# Mutating a minibinder against a Saccharibacteria Nudix hydrolase

The binder covered a stretch of strands and adjoining loops on a Nudix hydrolase domain-containing protein from unclassified Candidatus Saccharibacteria. This surface mixed exposed tyrosines and aliphatic side chains with lysines and an arginine. All structures and binding effects described here came from computational prediction, with no laboratory measurement.

Target sequence: MKKWPHVEDDVETKIGWRTLVRKVFLQPDGKSAEYYTKERVGSRAGAVIALTADNHVVVAEQFRPGPEKILQDLPGGGINPDEDAQDAVLRELKEETGYVATGDVVYLGEVLKDAYTNTTWHFYLAKECIDSGERKLDEGEFVDVKLITIDQLLINARTAMMTDTEAVLLAYETLMSIKGRK

Starting binder, 68 residues: SRDEPQRQLLQLYQQAVARYEALRQQVKDAGGKASDDQYQEFRQAGQKVYVLAELIAEDQEHRRRRGR

Backbone model:
């Protein structure tokens, strides 16, 4: 199977801060296929596995109405078009949890989450994170900051207690190496 | 204003639904004899409705509270 070529230029429609993109491809049978996709081409989002010096993971604990569960999710959010991806995830870490990285920051990789979005997700691991004491939650956000062990993170990823399990998959060898060092 | 993007999105959605319903009726009127092209157009119109419905739902959640 080969990637289907474009047969028309993409058409963007801006809707406030969102973007709708119409794409038209040539199918293998010679017919055109029209698709609508979310966000601009090149849109990015990211999240971070933030480790304290004693290798606890900083998570944002909140109720999610879909699963009706208290999830322990990774800090993260959208990456602005002109923003460095690493800077963006560290900004989100500080805003949501108050934690800042003082050690190495490692890029874990890219994830595609949906067939009809232009957004790619970028995951990082940050070491030697410390609590700056400064959080900026929006009005109506009810988020607890928790420290969990690497083992608990691995359990959460296998037991539907978090939503960004791809980050754990990408980090697995790194997390196992960190655990084995003591 | 914040309401203008919501009105634009609703208008796009309503137009997409109207197109989808017109194609659904054409397929129904063909009585099992709709062409492959007619079925493809119908499915493509449905895909547009689906994406617009997702944007509407996500916009309403954003207005209540921020989610990821």
């Amino acid at each position: 199977m080969k990637k289907w070529p474009h047969v028309e230029d993409d058409v963007e429609t801006k809707i406030g801060w969102r973007t709708l993109v119409r794409k038209v491809f040539l199918q293998p049978d010679g017919k055109s296929a029209e698709y609508y996709t979310k966000e601009r081409v090149g849109s990015r989002a990211g999240a971070v596995i933030a480790l304290t010096a004693d290798n606890h993971v900083v998570v944002a604990e909140q109720f999610r109405p879909g699963p009706e569960k208290i999830l322990q999710d990774l800090p993260g959010g959208g990456i602005n078009p002109d923003e460095d991806a690493q800077d963006a995830v560290l900004r989100e870490l500080k805003e949501e949890t108050g934690y800042v990285a003082t050690g190495d920051v490692v890029y874990l990789g890219e994830v595609l989450k949906d067939a009809y979005t232009n957004t790619t997700w970028h995951f990082y691991l940050a070491k030697e994170c410390i609590d700056s004491g400064e959080r900026k939650l929006d009005e109506g956000e009810f988020v607890d900051v928790k420290l969990i062990t690497i083992d608990q993170l691995l359990i959460n990823a296998r037991t539907a207690m978090m939503t960004d399990t791809e980050a754990v998959l990408l980090a697995y060898e790194t997390l196992m190496s960190i655990k084995g060092r003591k | 204003s914040r309401d203008e993007p919501q009105r634009q999105l609703l208008q796009l959605y309503q137009q997409a639904v109207a197109r989808y319903e017109a194609l659904r009726q054409q397929v129904k009127d063909a009585g099992g004899k709709a062409s492959d092209d007619q079925y493809q157009e119908f499915r493509q119109a449905g895909q547009k409705v689906y994406v617009l419905a997702e944007l509407i739902a996500e916009d309403q959640e954003h207005r209540r509270r921020r989610g990821r």

The binder's first helix rested on target I15 and G16, while its second ran along the target from K31 to K38 and led into a loop at the tail. Each round mutated the template, meaning the best design so far, and was compared with it.

## Round 1: P5D and V51I

Together, P5D and V51I were predicted to be harmless but no improvement, so the template stayed. In the first helix, D5 gave up proline's contact with target I15 and hydrogen-bonded to the backbone of G16. In the second, I51 kept target Y36 but exchanged K38 for Y116. These trades may have roughly balanced.

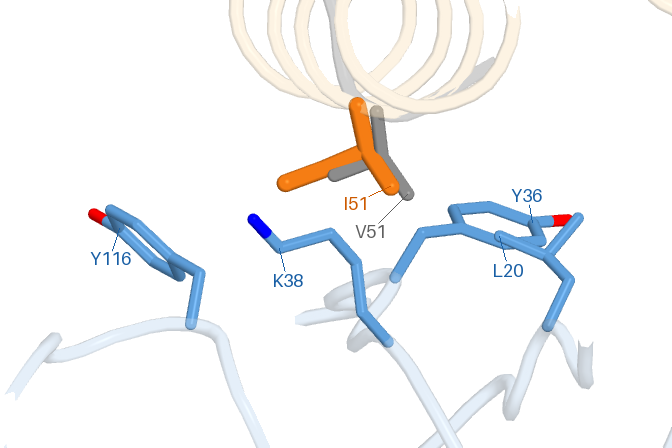
V51I near target Y36, K38 and Y116, with the old side chain gray, the new one orange and target residues blue. These views use one predicted model apiece and draw its polar contacts as dashes; some don't hold up in repeat predictions, and the text doesn't count them.

## Round 2: Q47E

Q47E was predicted to be very harmful. Midway along the second helix, Q47 had lain against target Y35 and Y116 and hydrogen-bonded to the backbone of Y36. The variant could not be placed reliably. Glutamate has glutamine's shape, but its charge and lack of a side-chain donor may suit this site poorly.

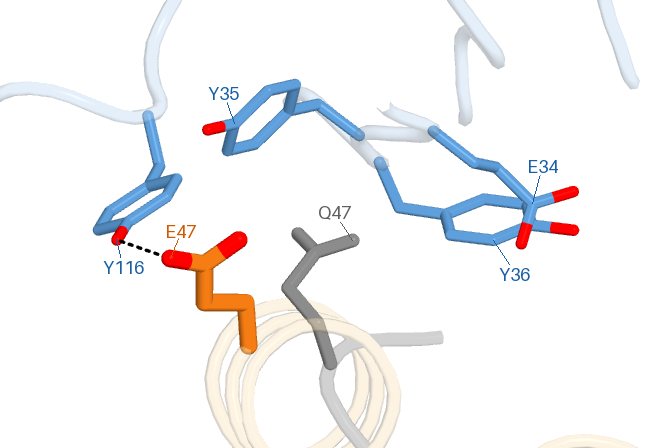
Q47E beside target Y35, Y36 and Y116.

## Round 3: Q47K

The prediction for Q47K was also strongly harmful, and its binding position was again uncertain. Since both charges fared badly, the site among the target's tyrosines probably favored a neutral amide.

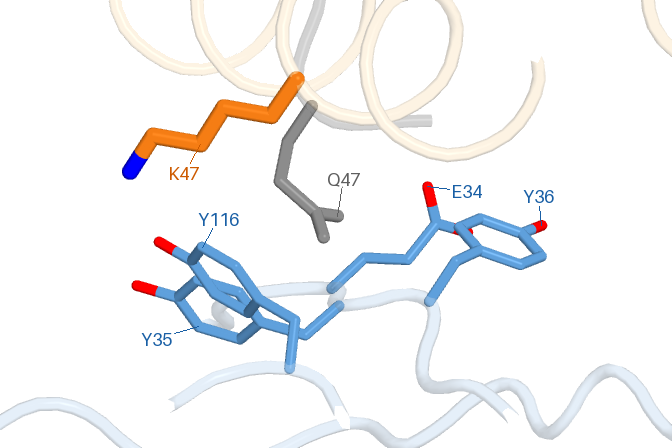
Q47K laid onto the earlier design's pose, near target Y35, Y36 and Y116.

## Round 4: L55M and R68F

L55M with R68F was predicted to be very helpful, and this design became the template. Late in the second helix, L55 had touched target K38; the longer, flexible methionine reached R18 too, plausibly suiting the hydrocarbon stems of both. At the tail's end, F68 grazed target R64 and W121, where arginine had held nothing steadily. The binder also moved, and its Q60 gained a hydrogen bond to target R18. Neither mutation could be credited alone.

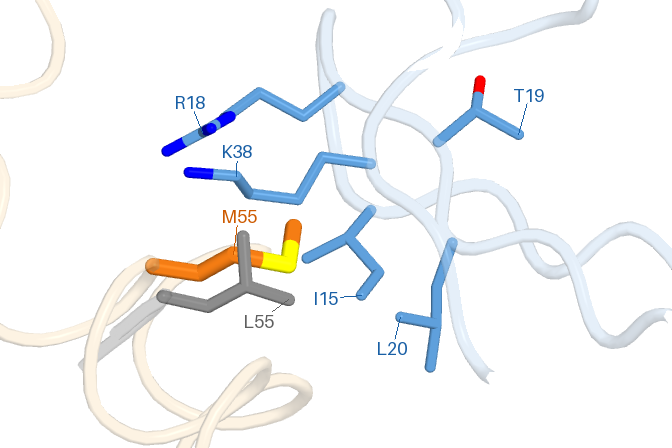
L55M beside target R18, L20 and K38.

## Round 5: K48Y and D59T

Combining K48Y and D59T was predicted to be harmful. In the second helix, Y48 kept lysine's contact with target Y36 and added L20, while T59 brushed target R18, where aspartate had lacked a steady partner. The binder shifted, separating its L12 from target I15 and its Q60 from R18, which may have outweighed the additions.

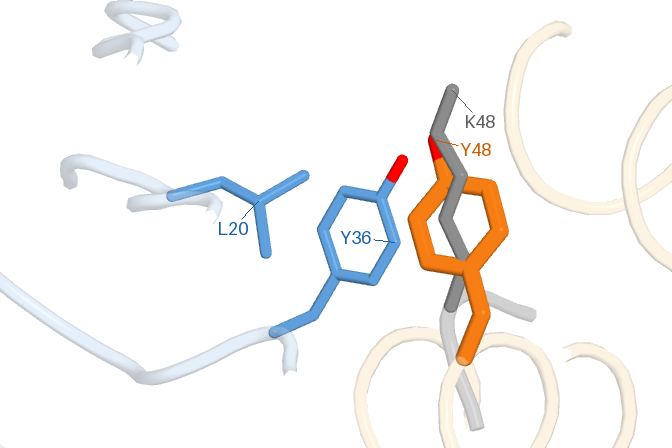
K48Y with target L20 and Y36.

## Round 6: K48Y and R63Y

K48Y paired with R63Y also came out as harmful in the prediction. Y48 still lay against target Y36. In the tail, R63 had rested on target W17 and R18 and formed a salt bridge with E39, whereas tyrosine found no lasting partner. That loss was a plausible cost, though K48Y may have contributed.

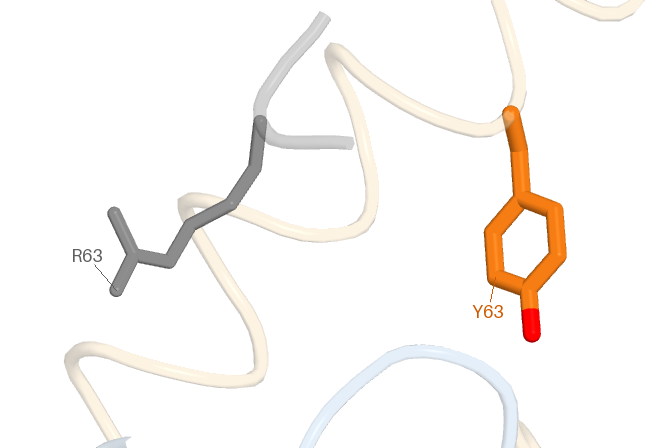
R63Y, with the old binder laid onto the new pose and no target residue close enough to draw.

## Round 7: V51T and R63Y

A very harmful effect was predicted for V51T with R63Y. T51 exchanged valine's contact with target K38 for packing and a backbone hydrogen bond at Y36. Y63 again sat free, and the binder shifted, pulling its R64 off target W17. The new hydrogen bond apparently could not compensate.

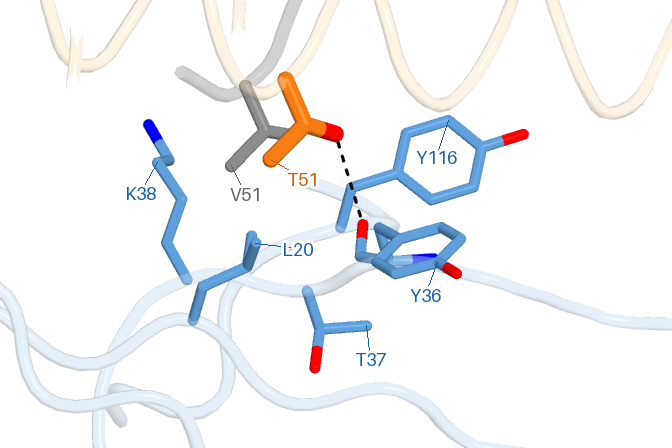
V51T near target Y36, T37 and K38.

## Round 8: V51F and G67M

V51F and G67M were jointly predicted to be very harmful. V51 had touched target K38, and the tail's G67 had skimmed target G77, G78 and W121, among others. Either larger side chain might have crowded the interface, but no reliable arrangement emerged to show which.

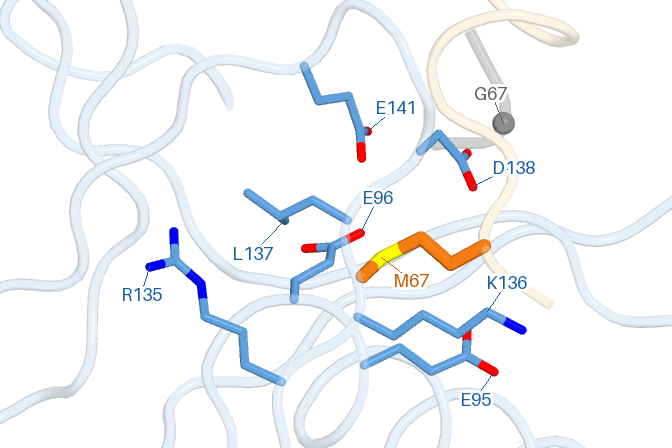
G67M laid onto the earlier design's pose, near target E95, E96, L137 and D138.

## Round 9: R64F

R64F was predicted to be helpful and was carried into the template. The arginine had lain on target W17, with a backbone hydrogen bond to G78. Phenylalanine instead settled among target A60, D73, L74, P75 and E96, its backbone bonding to E141. Burying the ring in this partly nonpolar pocket probably helped. As the binder repositioned, its D59 gained a salt bridge with target R18, and its H62 met target E141.

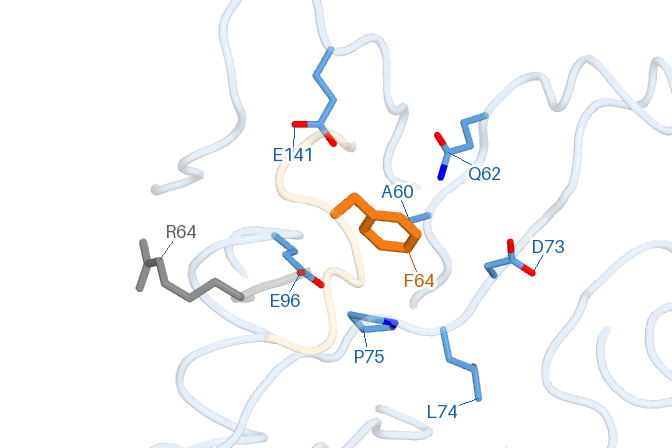
R64F among target A60, D73, L74, P75 and E96, with the old binder laid onto the new pose.

## Round 10: K48Y and F68P

The model rated K48Y with F68P as very harmful. Y48 again added target L20 to Y36, but binder V51 lost Y36 and binder L52 lost L20, suggesting that the ring displaced its neighbors. P68 lay against target W17, G78 and N80, where phenylalanine had covered R18. The two effects could not be separated.

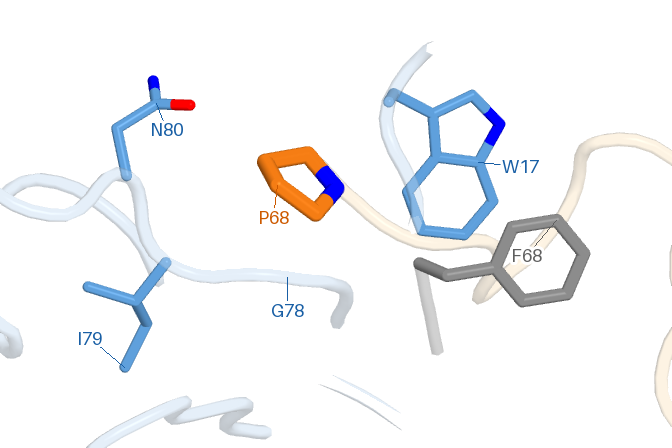
F68P near target W17, G78 and N80, with the old binder laid onto the new pose.

## Round 11: D59T

On its own, D59T was predicted to be harmful. The salt bridge to target R18 became a neutral hydrogen bond, and the binder shifted, its R63 losing contacts with target K136, L137 and D138. The negative charge may have helped position the tail.

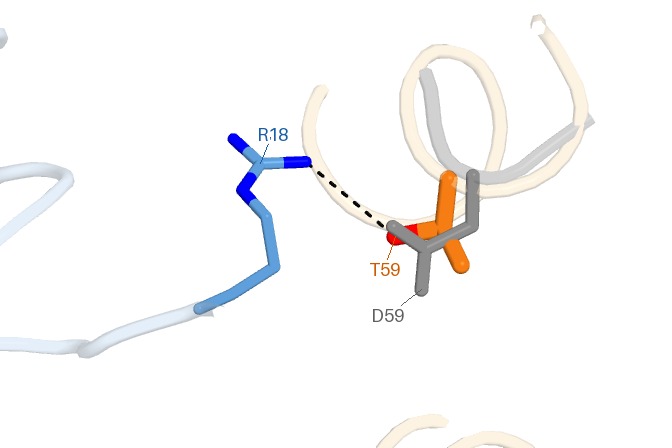
D59T beside target R18.

## Round 12: E54Q and R63Y

E54Q together with R63Y was likewise predicted to be harmful. In the second helix, Q54 only grazed target K38, with which glutamate had formed a salt bridge. Y63 lost arginine's hold on target K136 through E141, including a salt bridge with D138, and binder F64 slipped from target A60 and D73. Either lost charge pair could have mattered.

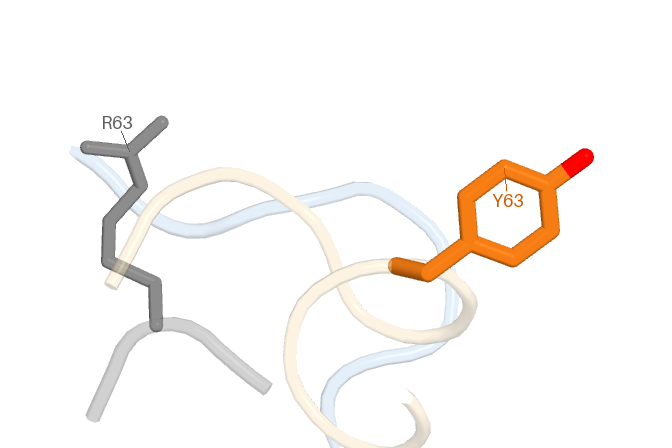
R63Y, with the old binder laid onto the new pose and no target residue within drawing range.

## Round 13: Q40L and V51T

For Q40L with V51T, the predicted effect was very harmful. Early in the second helix, leucine touched target K31 but could not replace glutamine's hydrogen bond to the S32 backbone. T51 kept target Y36 and K38, adding T37 and a bond to the Y36 backbone. The lost amide or the added polarity at 51 could have been responsible.

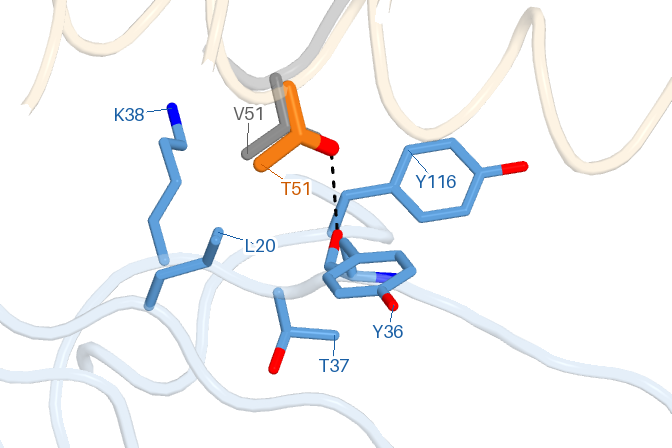
V51T against target Y36, T37 and K38.

## Round 14: Q44A and D59T

Q44A plus D59T was predicted to be severely harmful. A44, in the second helix, still touched target E34, while T59 gave up the salt bridge and scarcely reached target R18. The binder moved, losing the links from its D37 and Q40 to target K31 and S32. Since D59T alone had cost less, shortening residue 44 probably added to the damage.

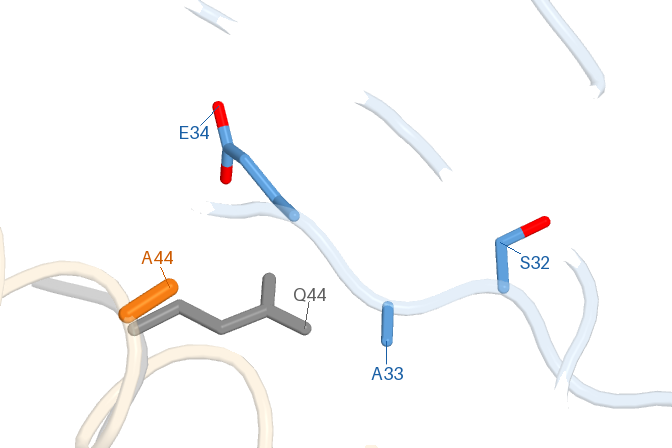
Q44A near target S32, A33 and E34.

## Round 15: K48G

Removing the side chain with K48G was predicted to be harmful. Glycine made only faint contact with target Y36, and binder D59 lost its salt bridge with target R18. Lysine's long stem had probably provided useful cover for the tyrosine ring.

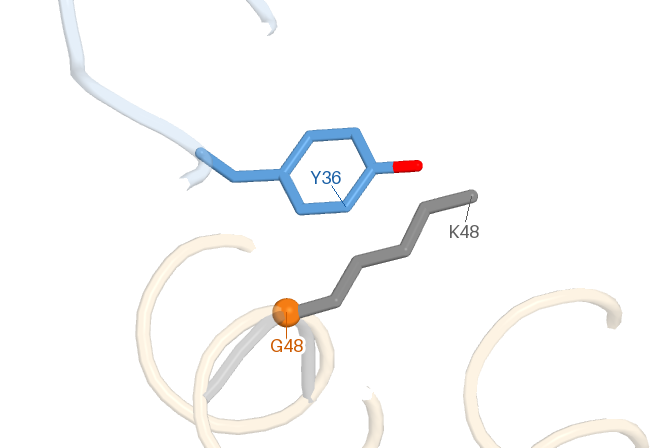
K48G beside target Y36.

## Round 16: K48V

K48V was very harmful according to the prediction. Valine still lay against target Y36, so the contacts did not explain the loss. With glycine and the tyrosine-containing pairs also faring badly, the position may have needed lysine's reach, flexibility or charge.

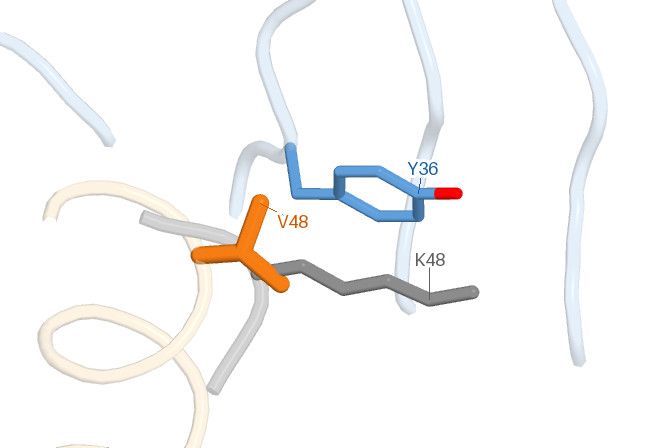
K48V beside target Y36.

## Round 17: E58Q

E58Q was predicted to be very harmful. Near the end of the second helix, E58 had formed salt bridges with both target R18 and K38; glutamine kept only a hydrogen bond to R18. The binder shifted, and its R63 lost contacts with target K136, L137 and D138. Given the similar side-chain shapes, the missing charge was the likely cause.

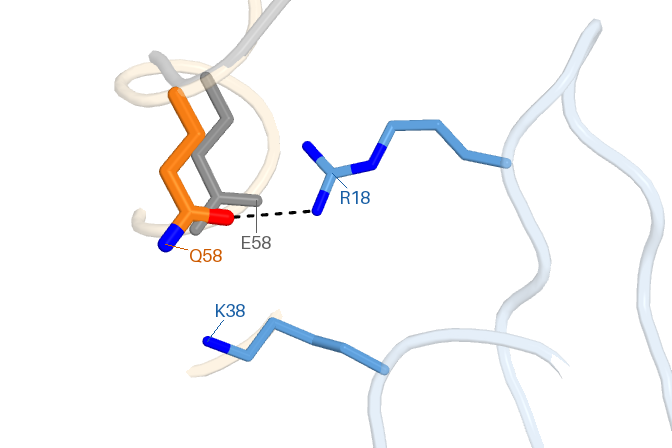
E58Q near target R18 and K38.

## The final design

The best design was the round 9 template, carrying L55M, R64F and R68F. It was predicted to bind far better than the start, with a confidently modelled interface.

Final sequence: SRDEPQRQLLQLYQQAVARYEALRQQVKDAGGKASDDQYQEFRQAGQKVYVLAEMIAEDQEHRFRRGF

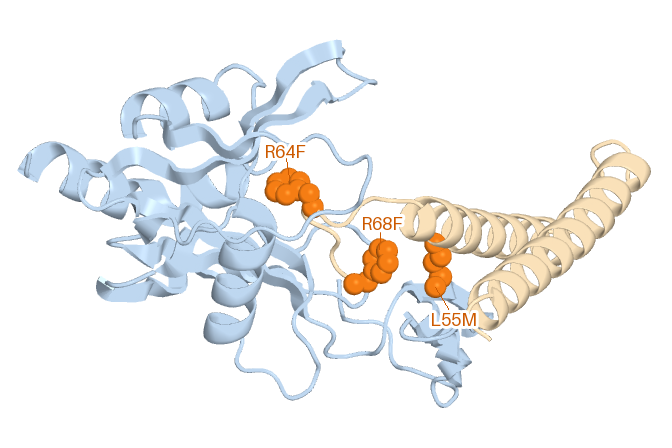
The final complex, with the target pale blue, the binder pale orange and side chains that differ from the start as orange spheres.

## What this target wants from a binder

The predictions favored a neutral amide at binder position 47, among target Y35, Y36 and Y116, and lysine at 48, against Y36. Farther along, they favored acidic side chains at 58 and 59, facing the basic patch of target R18 and K38. In the tail, phenylalanine at 64 suited the pocket around target A60, L74 and P75.

Other preferences rested on paired mutations and were less certain: glutamine at binder positions 40 and 44, valine or isoleucine at 51, glutamate at 54, methionine at 55 with phenylalanine at 68, and arginine at 63 facing target D138.

The clearest changes to avoid were a charge at 47, glycine or valine at 48, and neutralizing 58 or 59. Designs with tyrosine at 48 or 63, or threonine at 51, also consistently ranked lower, even when the new side chain added contacts.